The binder, a 66-residue helical miniprotein, covered a largely helical surface of a terminase from Lactobacillaceae. That surface mixed aliphatic and aromatic side chains with glutamines and a few charged residues, and took in a loop and a short helix near the end of the target chain.

Target sequence: MSEISPKEFKAHVAKSKTYFNKAFSDVPEEKEDVKKAIVDQLAFATVNLQTLQEDIIENGPIVLFENGSQKMMRENPAQKSYVSVINRWTALVKELNGLLPKDVAPVEIDASEDIIKMFKGEK

Starting binder: DPFVEWARQDPDFLMMTLFHLKIDAPKAAKEFRRRAREVAKAKDPEAAFDELLRFMRRELRRARSQ

Co-folded model of the target and the binder:
């Protein structure tokens, strides 16, 4: 399992905050405090998703759980957390889009839908 | 390769991985997008897709290992 040092964690959070602040630059100044609160949570969730993805890649979705001499197969806790955190991440993006002026198109943070459609041949 | 299998099966996993690539290796993310446009035109689109996903993983590992 990869563990992120406090220094690495701060660096990744800062990169993520920079990205989201720029992507949502059209949020009006009067909503800046709310934007900052959401971006902080979103950046933290983004870095958590990174560590959860690495755990799942390294260990798989089903892992051996040992408690003394007892052994059993169970869902990787990272898999369960990943599903929860990515849902929260998505909701936070939706909240940020809700702060945009009504005449501004929603920000599409996730360009992968276009990429997925391209190599699946859709559209 | 567990990464490739997961990314093919789970669109959210692929989406989040690409998002991390955009943050950690923006030039590689741009190249990923360029190559993705060519996958459907390849002689073997499935093999081209697998190659693209391996490229993604290599670039993420490189960016993170510094």
């Amino acid at each position: 399992m990869s563990e992120i040092s406090p220094k690495e964690f701060k660096a990744h959070v800062a990169k993520s905050k920079t990205y989201f602040n720029k992507a949502f630059s059209d949020v009006p100044e009067e909503k800046e405090d709310v934007k900052k609160a959401i971006v902080d949570q979103l950046a933290f969730a983004t870095v958590n998703l990174q560590t959860l993805q690495e755990d799942i890649i390294e260990n798989g979705p089903i892992v051996l759980f040992e408690n003394g001499s007892q052994k059993m197969m169970r869902e990787n806790p990272a898999q369960k957390s990943y599903v929860s955190v990515i849902n929260r991440w998505t909701a936070l993006v939706k909240e940020l889009n809700g702060l945009l002026p009504k005449d501004v198109a929603p920000v599409e943070i996730d360009a992968s839908e276009d990429i997925i459609k391209m190599f699946k041949g859709e559209k | 390769d567990p990464f490739v299998e997961w990314a093919r099966q789970d669109p959210d996993f692929l989406m989040m991985t690409l998002f991390h690539l955009k943050i950690d290796a923006p030039k590689a993310a741009k190249e990923f997008r360029r190559r993705a446009r060519e996958v459907a035109k390849a002689k073997d689109p499935e093999a081209a897709f697998d190659e693209l996903l391996r490229f993604m993983r290599r670039e993420l590992r490189r960016a993170r290992s510094q």

All structures and outcomes here came from computation, with no experiment behind them. Each trial mutated the current lead, meaning the best binder so far, and mutations were carried forward only when the variant ranked higher.

## Trial 1: Thr17His and Lys22Phe

In the binder's second helix, Thr17 hydrogen-bonded to target Gln53, and Lys22 to the backbone of target Ile109. Once Thr17His and Lys22Phe were introduced, the predicted interaction weakened sharply. No reliable binding pose emerged. Disrupting either hydrogen bond could have contributed, but the two effects could not be separated.

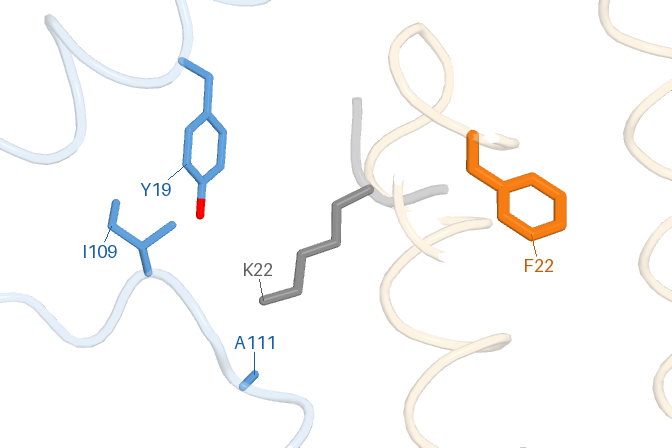
Lys22Phe laid onto the earlier pose, with the old side chain gray, the new one orange, and target Tyr19, Ile109 and Ala111 blue. These views use one predicted model apiece and draw its polar contacts as dashes; some don't hold up in repeat predictions, and the text doesn't count them.

## Trial 2: Pro11Val

Pro11, at the start of the binder's second helix, only grazed target Ile116. In the Pro11Val variant, predicted recognition of the target was far poorer than in the current lead, and the binder's placement was uncertain. So slight a contact hardly explained the loss; perhaps proline's rigidity shaped the turn into the helix.

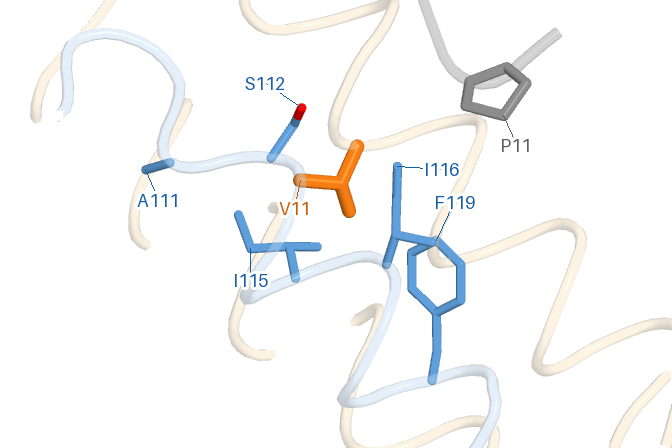
Pro11Val laid onto the earlier pose, near target Ile115, Ile116 and Phe119.

## Trial 3: Phe13Trp

Binder Phe13, in the same helix, lay against target Gln53, Ile57 and Tyr82, with a backbone hydrogen bond to Gln53. The effect of Phe13Trp on modelled binding was a large reduction. The complex could not be modelled with confidence, possibly because tryptophan's double ring was too big for the site.

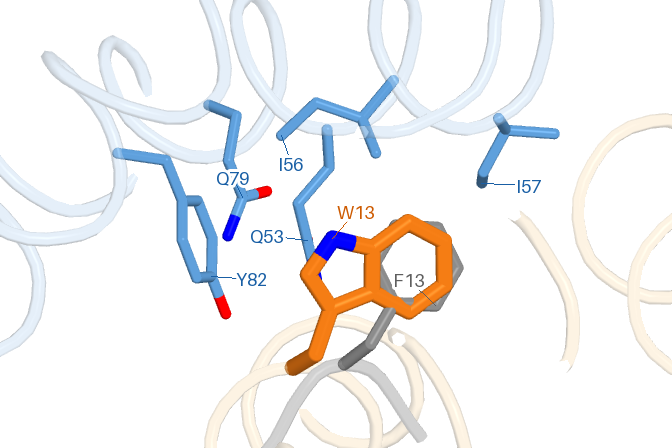
Phe13Trp beside target Gln53, Ile57 and Tyr82.

## Trial 4: Asp12Trp

Next door, binder Asp12 made a backbone hydrogen bond with target Tyr82. Predicted binding after Asp12Trp was reduced, and no dependable pose remained. Aspartate often stabilizes the first turn of a helix, a job that a bulky tryptophan may have done poorly.

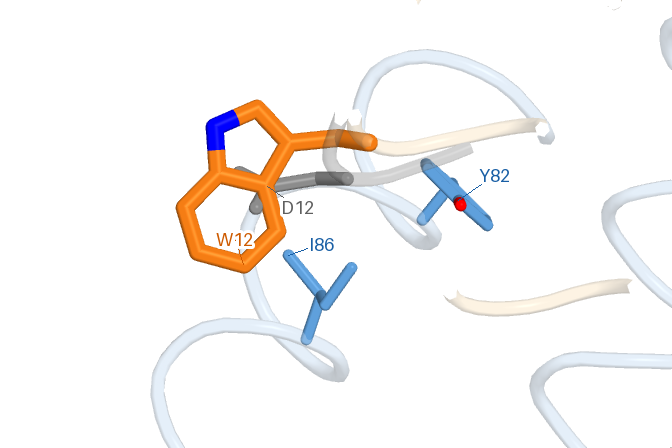
Asp12Trp beside target Tyr82 and Ile86.

## Trial 5: Met16Asn

Met16, midway along the binder's second helix, nestled among target Leu49, Gln53, Ile86 and Trp89. Here's what Met16Asn did: it greatly lowered predicted affinity. The variant had no clear placement, and a short, polar asparagine was probably a poor match for this mostly greasy pocket.

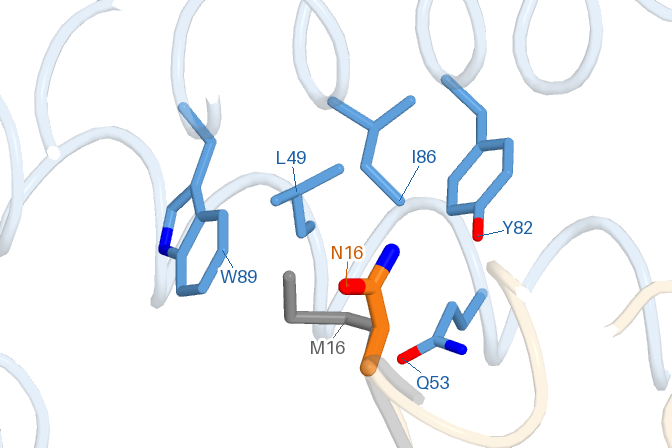
Met16Asn laid onto the earlier pose, among target Leu49, Ile86 and Trp89.

## Trial 6: Ile23Asp

Farther along that helix, binder Ile23 rested on target Lys15. The Ile23Asp variant's predicted engagement with the target faded badly, leaving no trustworthy pose. An acid beside a lysine can form a salt bridge, but lysine also has a long hydrocarbon stem, which may have been what isoleucine was using.

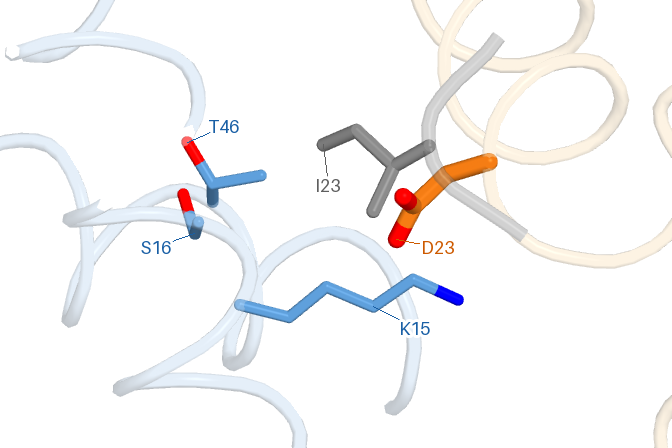
Ile23Asp near target Lys15, Ser16 and Thr46.

## Trial 7: His20Phe

Binder His20, also in the second helix, touched target Thr46, Leu49 and Gln50 and hydrogen-bonded to Gln53. With His20Phe in place, the predicted interaction stayed about the same, so histidine was kept. Phenylalanine touched the same residues without the hydrogen bond, while contacts elsewhere came and went. A flat ring may have mattered more than the bond.

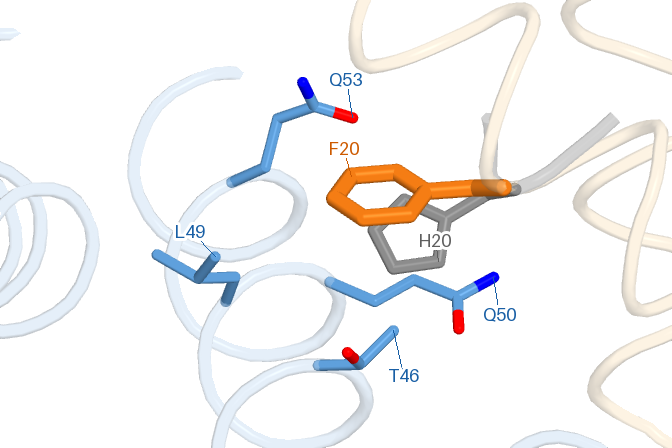
His20Phe against target Thr46, Leu49, Gln50 and Gln53.

## Trial 8: Phe13Thr and Arg37Ile

Phe13Thr removed the binder ring lying against target Gln53, Ile57 and Tyr82, while Arg37Ile changed a third-helix residue with no lasting target contact. Predicted recognition was poorer than in the current lead, and the pose was unresolved. Lost aromatic packing was a plausible cause, though Arg37Ile may have shared the blame.

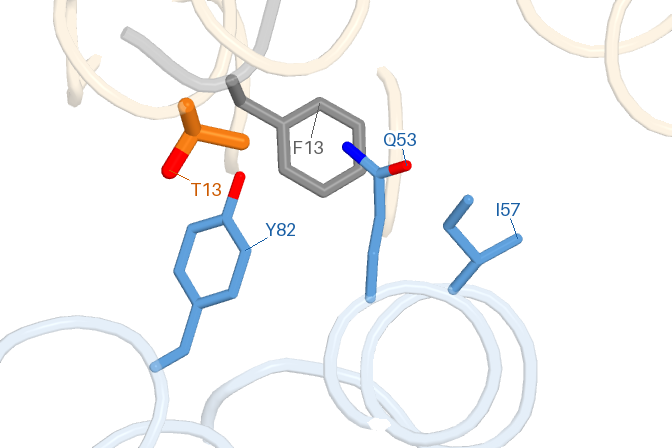
Phe13Thr beside target Gln53, Ile57 and Tyr82.

## Trial 9: Met16Leu and Phe32Ile

Met16Leu altered the binder residue between target Leu49, Gln53, Ile86 and Trp89, and Phe32Ile replaced a third-helix ring that made no consistent target contact. Their joint effect on computed binding was a reduction. No convincing pose was found. Both positions stayed hydrophobic, so shape may have been the problem, at the interface or within the binder.

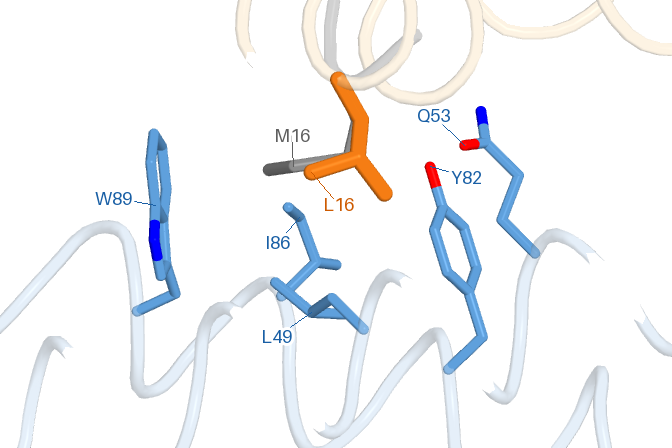
Met16Leu among target Leu49, Gln53, Ile86 and Trp89.

## Trial 10: Phe49Lys

Phe49, in the binder's fourth helix, leaned on target Phe119. Predicted binding after Phe49Lys was improved, and this variant became the current lead.

The lysine still lay against target Phe119 and added a hydrogen bond to the backbone of Met118. It probably suited this helix end because its stem could cover the ring while its amine reached an exposed carbonyl. Nearby, binder Phe32 gained contact with target Phe119 as binder Val39 lost it, and binder Arg33 bonded to the backbone of target Ala111.

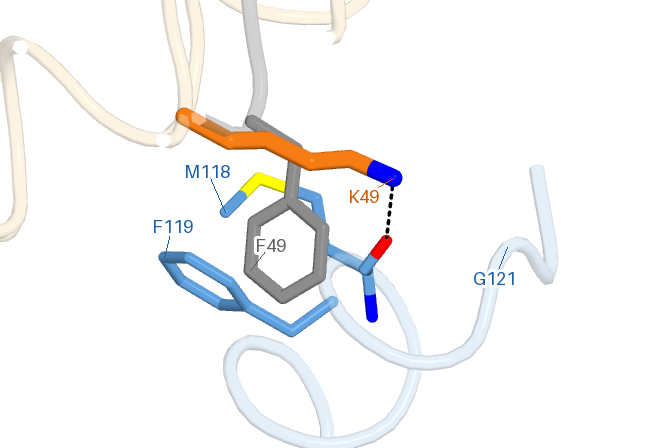
Phe49Lys beside target Met118, Phe119 and Gly121.

## Trial 11: Leu14Arg and Phe32Asp

In the new lead, binder Leu14 touched target Ile116 and Phe119, and binder Phe32 touched target Ile115 and Phe119. Together, Leu14Arg and Phe32Asp lowered predicted affinity steeply. The binder could not be placed reliably, probably because burying charge against this hydrophobic helix was costly.

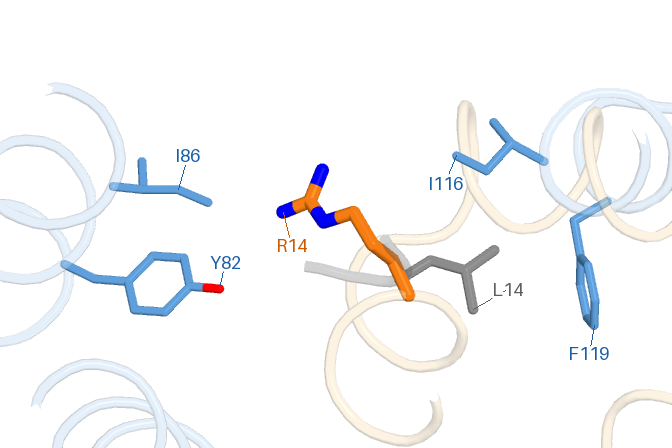
Leu14Arg laid onto the earlier pose, near target Ile116 and Phe119.

## Trial 12: Phe3Tyr and Ile23Tyr

Phe3, in the binder's first helix, sat on target Ile57, while binder Ile23 met target Lys15 and Tyr19. With Phe3Tyr and Ile23Tyr, expected engagement with the target faded. Binder Tyr3 retained the contact with target Ile57, and binder Tyr23 added packing and a backbone hydrogen bond at target Ser16, so the contacts did not explain the decline.

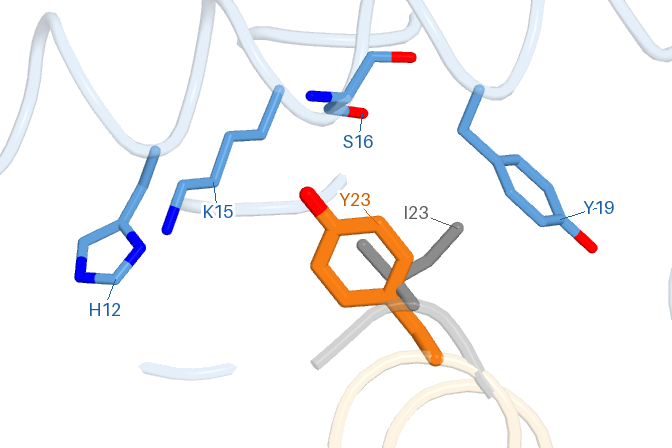
Ile23Tyr near target Lys15, Ser16 and Tyr19.

## Trial 13: Phe32Gln and Leu52Tyr

Binder Phe32 covered target Ile115 and Phe119, while Leu52, in the binder's fourth helix, only brushed target Met118 and Phe119. Once Phe32Gln and Leu52Tyr were introduced, the predicted interaction weakened greatly, with no well-defined pose. Added polarity or crowding may have upset the hydrophobic cluster around target Phe119.

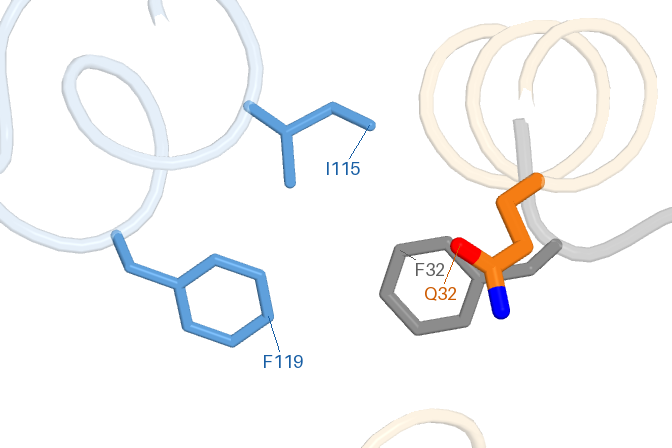
Phe32Gln laid onto the earlier pose, beside target Ile115 and Phe119.

## Trial 14: Phe19Leu and Ile23Leu

In the second helix, binder Phe19 reached target Tyr19, Phe20, Thr46, Trp89 and Ile109, and binder Ile23 lay on target Lys15 and Tyr19. In the variant with Phe19Leu and Ile23Leu, predicted recognition improved, making it the current lead.

Binder Leu19 touched only target Tyr19 and Ile109, and binder Leu23 met target Ser16 and Tyr19. Binder Asp24 gained a hydrogen bond to target Gln50, while binder His20 lost its bond to target Gln53. The leucines may have let the helix settle more comfortably, though neither could be credited alone.

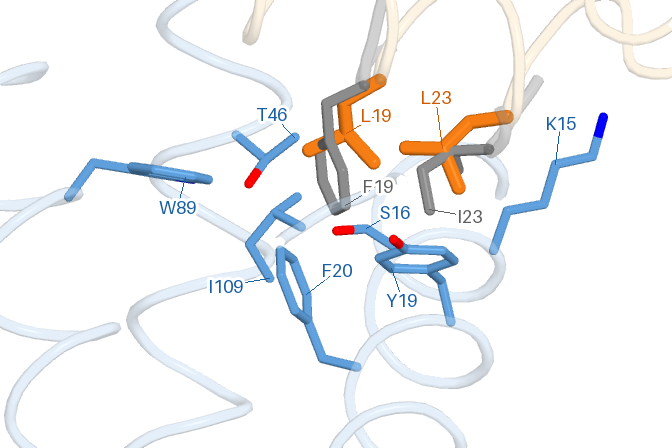
Phe19Leu and Ile23Leu among target Ser16, Tyr19, Trp89 and Ile109.

## Trial 15: Phe3Ser

Phe3Ser shrank the first-helix side chain that rested on target Ile57. Its effect on modelled binding, judged against the current lead, was a reduction. Serine still touched that isoleucine and neighboring contacts shifted, but a small polar group presumably shielded it less well than a ring.

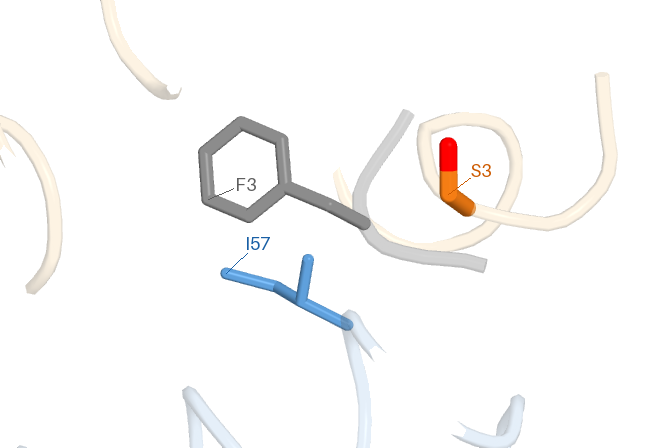
Phe3Ser beside target Ile57, with the old binder laid onto the new pose.

## Trial 16: His20Asn and Leu23Ile

Binder His20 now bonded to the backbone of target Thr46 and touched Leu49 and Gln50, while binder Leu23 met target Ser16 and Tyr19. Predicted binding after His20Asn and Leu23Ile was reduced. Asparagine engaged only target Gln50, through packing and a hydrogen bond, whereas isoleucine kept leucine's partners and added target Lys15. Losing the ring was one plausible cause, but the pairing left that open.

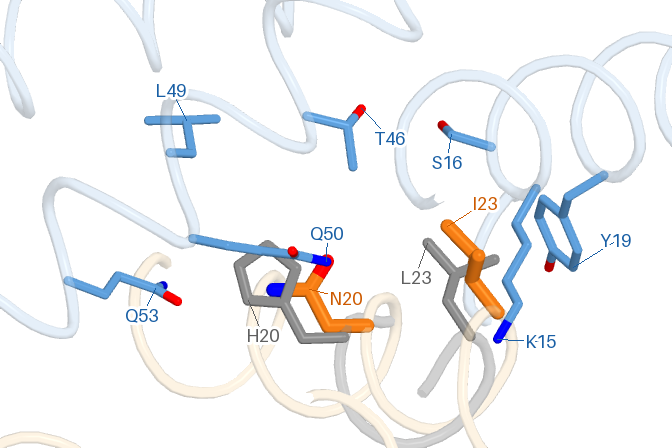
His20Asn and Leu23Ile near target Lys15, Tyr19, Thr46 and Gln50.

## Trial 17: Trp6Leu and Met16Ile

Trp6, in the binder's first helix, spread over target Gln53, Ile56, Ile57 and Tyr82, and binder Met16 touched target Leu49 and Trp89. Here's what Trp6Leu and Met16Ile did: they left predicted affinity about level, and the pair was not adopted. Leucine held on to target Ile56 and Ile57, while isoleucine met target Leu49, Gln53, Ile86 and Trp89. Both may have been adequate hydrophobic substitutes, or their effects may have cancelled.

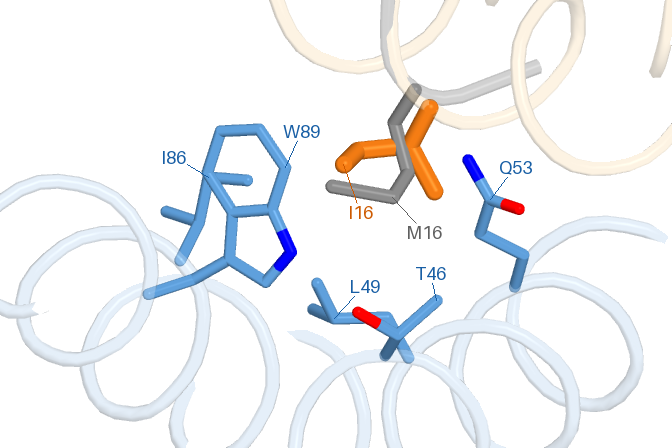
Met16Ile among target Leu49, Gln53, Ile86 and Trp89.

## Trial 18: His20Met

His20Met put a flexible chain in place of the binder ring that contacted target Thr46, Leu49 and Gln50. The variant's computed engagement fell off sharply. Methionine touched only target Gln50, which lost its contacts with binder Asp24 and Arg64. Since phenylalanine had been tolerated in an earlier lead, this site seemed to prefer a rigid, flat side chain.

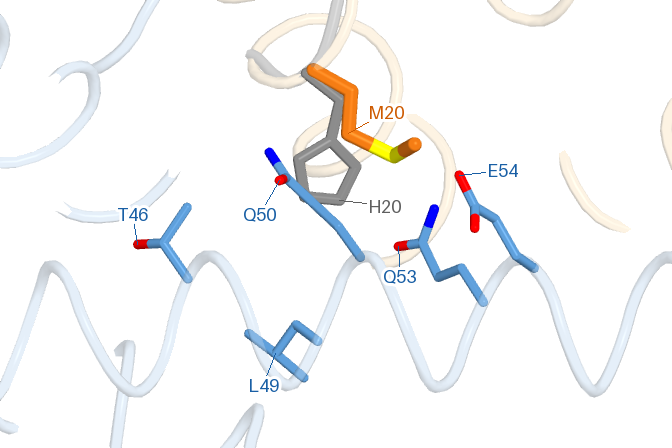
His20Met beside target Thr46, Leu49 and Gln50.

## Trial 19: Pro2Arg and Trp6Leu

In the first helix, binder Pro2 scarcely reached target Ile57, while binder Trp6 covered target Gln53, Ile56, Ile57 and Tyr82. Once Pro2Arg and Trp6Leu were introduced, the predicted interaction strengthened greatly, and the variant became the current lead.

Arginine hydrogen-bonded to the backbone of target Ile57 and Glu58 and lay along Ile57 and Gly60, while leucine covered target Ile56 and Ile57. Target Tyr82 gained a hydrogen bond with binder Asp10 and packing from binder Phe13. Arginine probably suited the exposed carbonyls at the target helix's end, and the smaller leucine may have made room for its neighbors, but neither was tested alone.

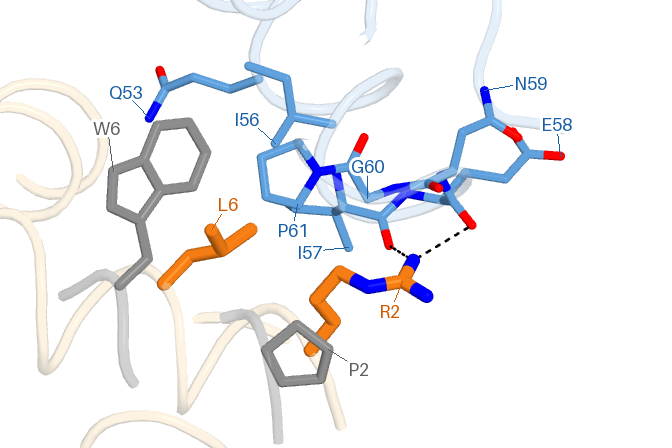
Pro2Arg and Trp6Leu beside target Ile56, Ile57, Glu58 and Gly60.

## The best design

The overall best carried Pro2Arg, Trp6Leu, Phe19Leu, Ile23Leu and Phe49Lys. It ranked far above the start in predicted binding, and its interface was modelled with confidence.

Final binder: DRFVELARQDPDFLMMTLLHLKLDAPKAAKEFRRRAREVAKAKDPEAAKDELLRFMRRELRRARSQ

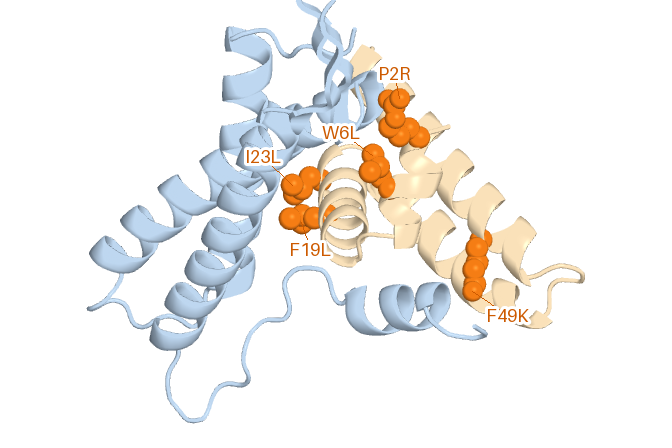
The whole final complex, with the target pale blue, the binder pale orange and side chains that differ from the start as orange spheres.

## What this target wants from a binder

The predictions favored an interface carried by the binder's second helix. That meant phenylalanine at position 13 against target Ile57 and Tyr82, a hydrophobic side chain such as methionine at 16 beside target Trp89, and a flat ring at 20 near target Gln50. Leucines at binder positions 19 and 23 did well as a pair, and Pro11 and Asp12 were best left alone.

On either flank, the predictions favored nonpolar cover: binder Phe3 and Leu6 over target Ile57, and binder Leu14 and Phe32 over the helix bearing target Ile115 and Phe119. They also favored designs with long, basic side chains at binder positions 2 and 49, where these could bond to the backbone at the ends of target helices.

The changes to avoid were small polar or acidic residues at binder positions 3, 16 and 23, tryptophan at 13, and loss of the ring at 20. Paired mutations also cautioned against polarity or charge at 14 and 32, and against replacing Thr17 and Lys22 with rings. Throughout, a side chain's fit to its site appeared to matter more than how many target residues it touched.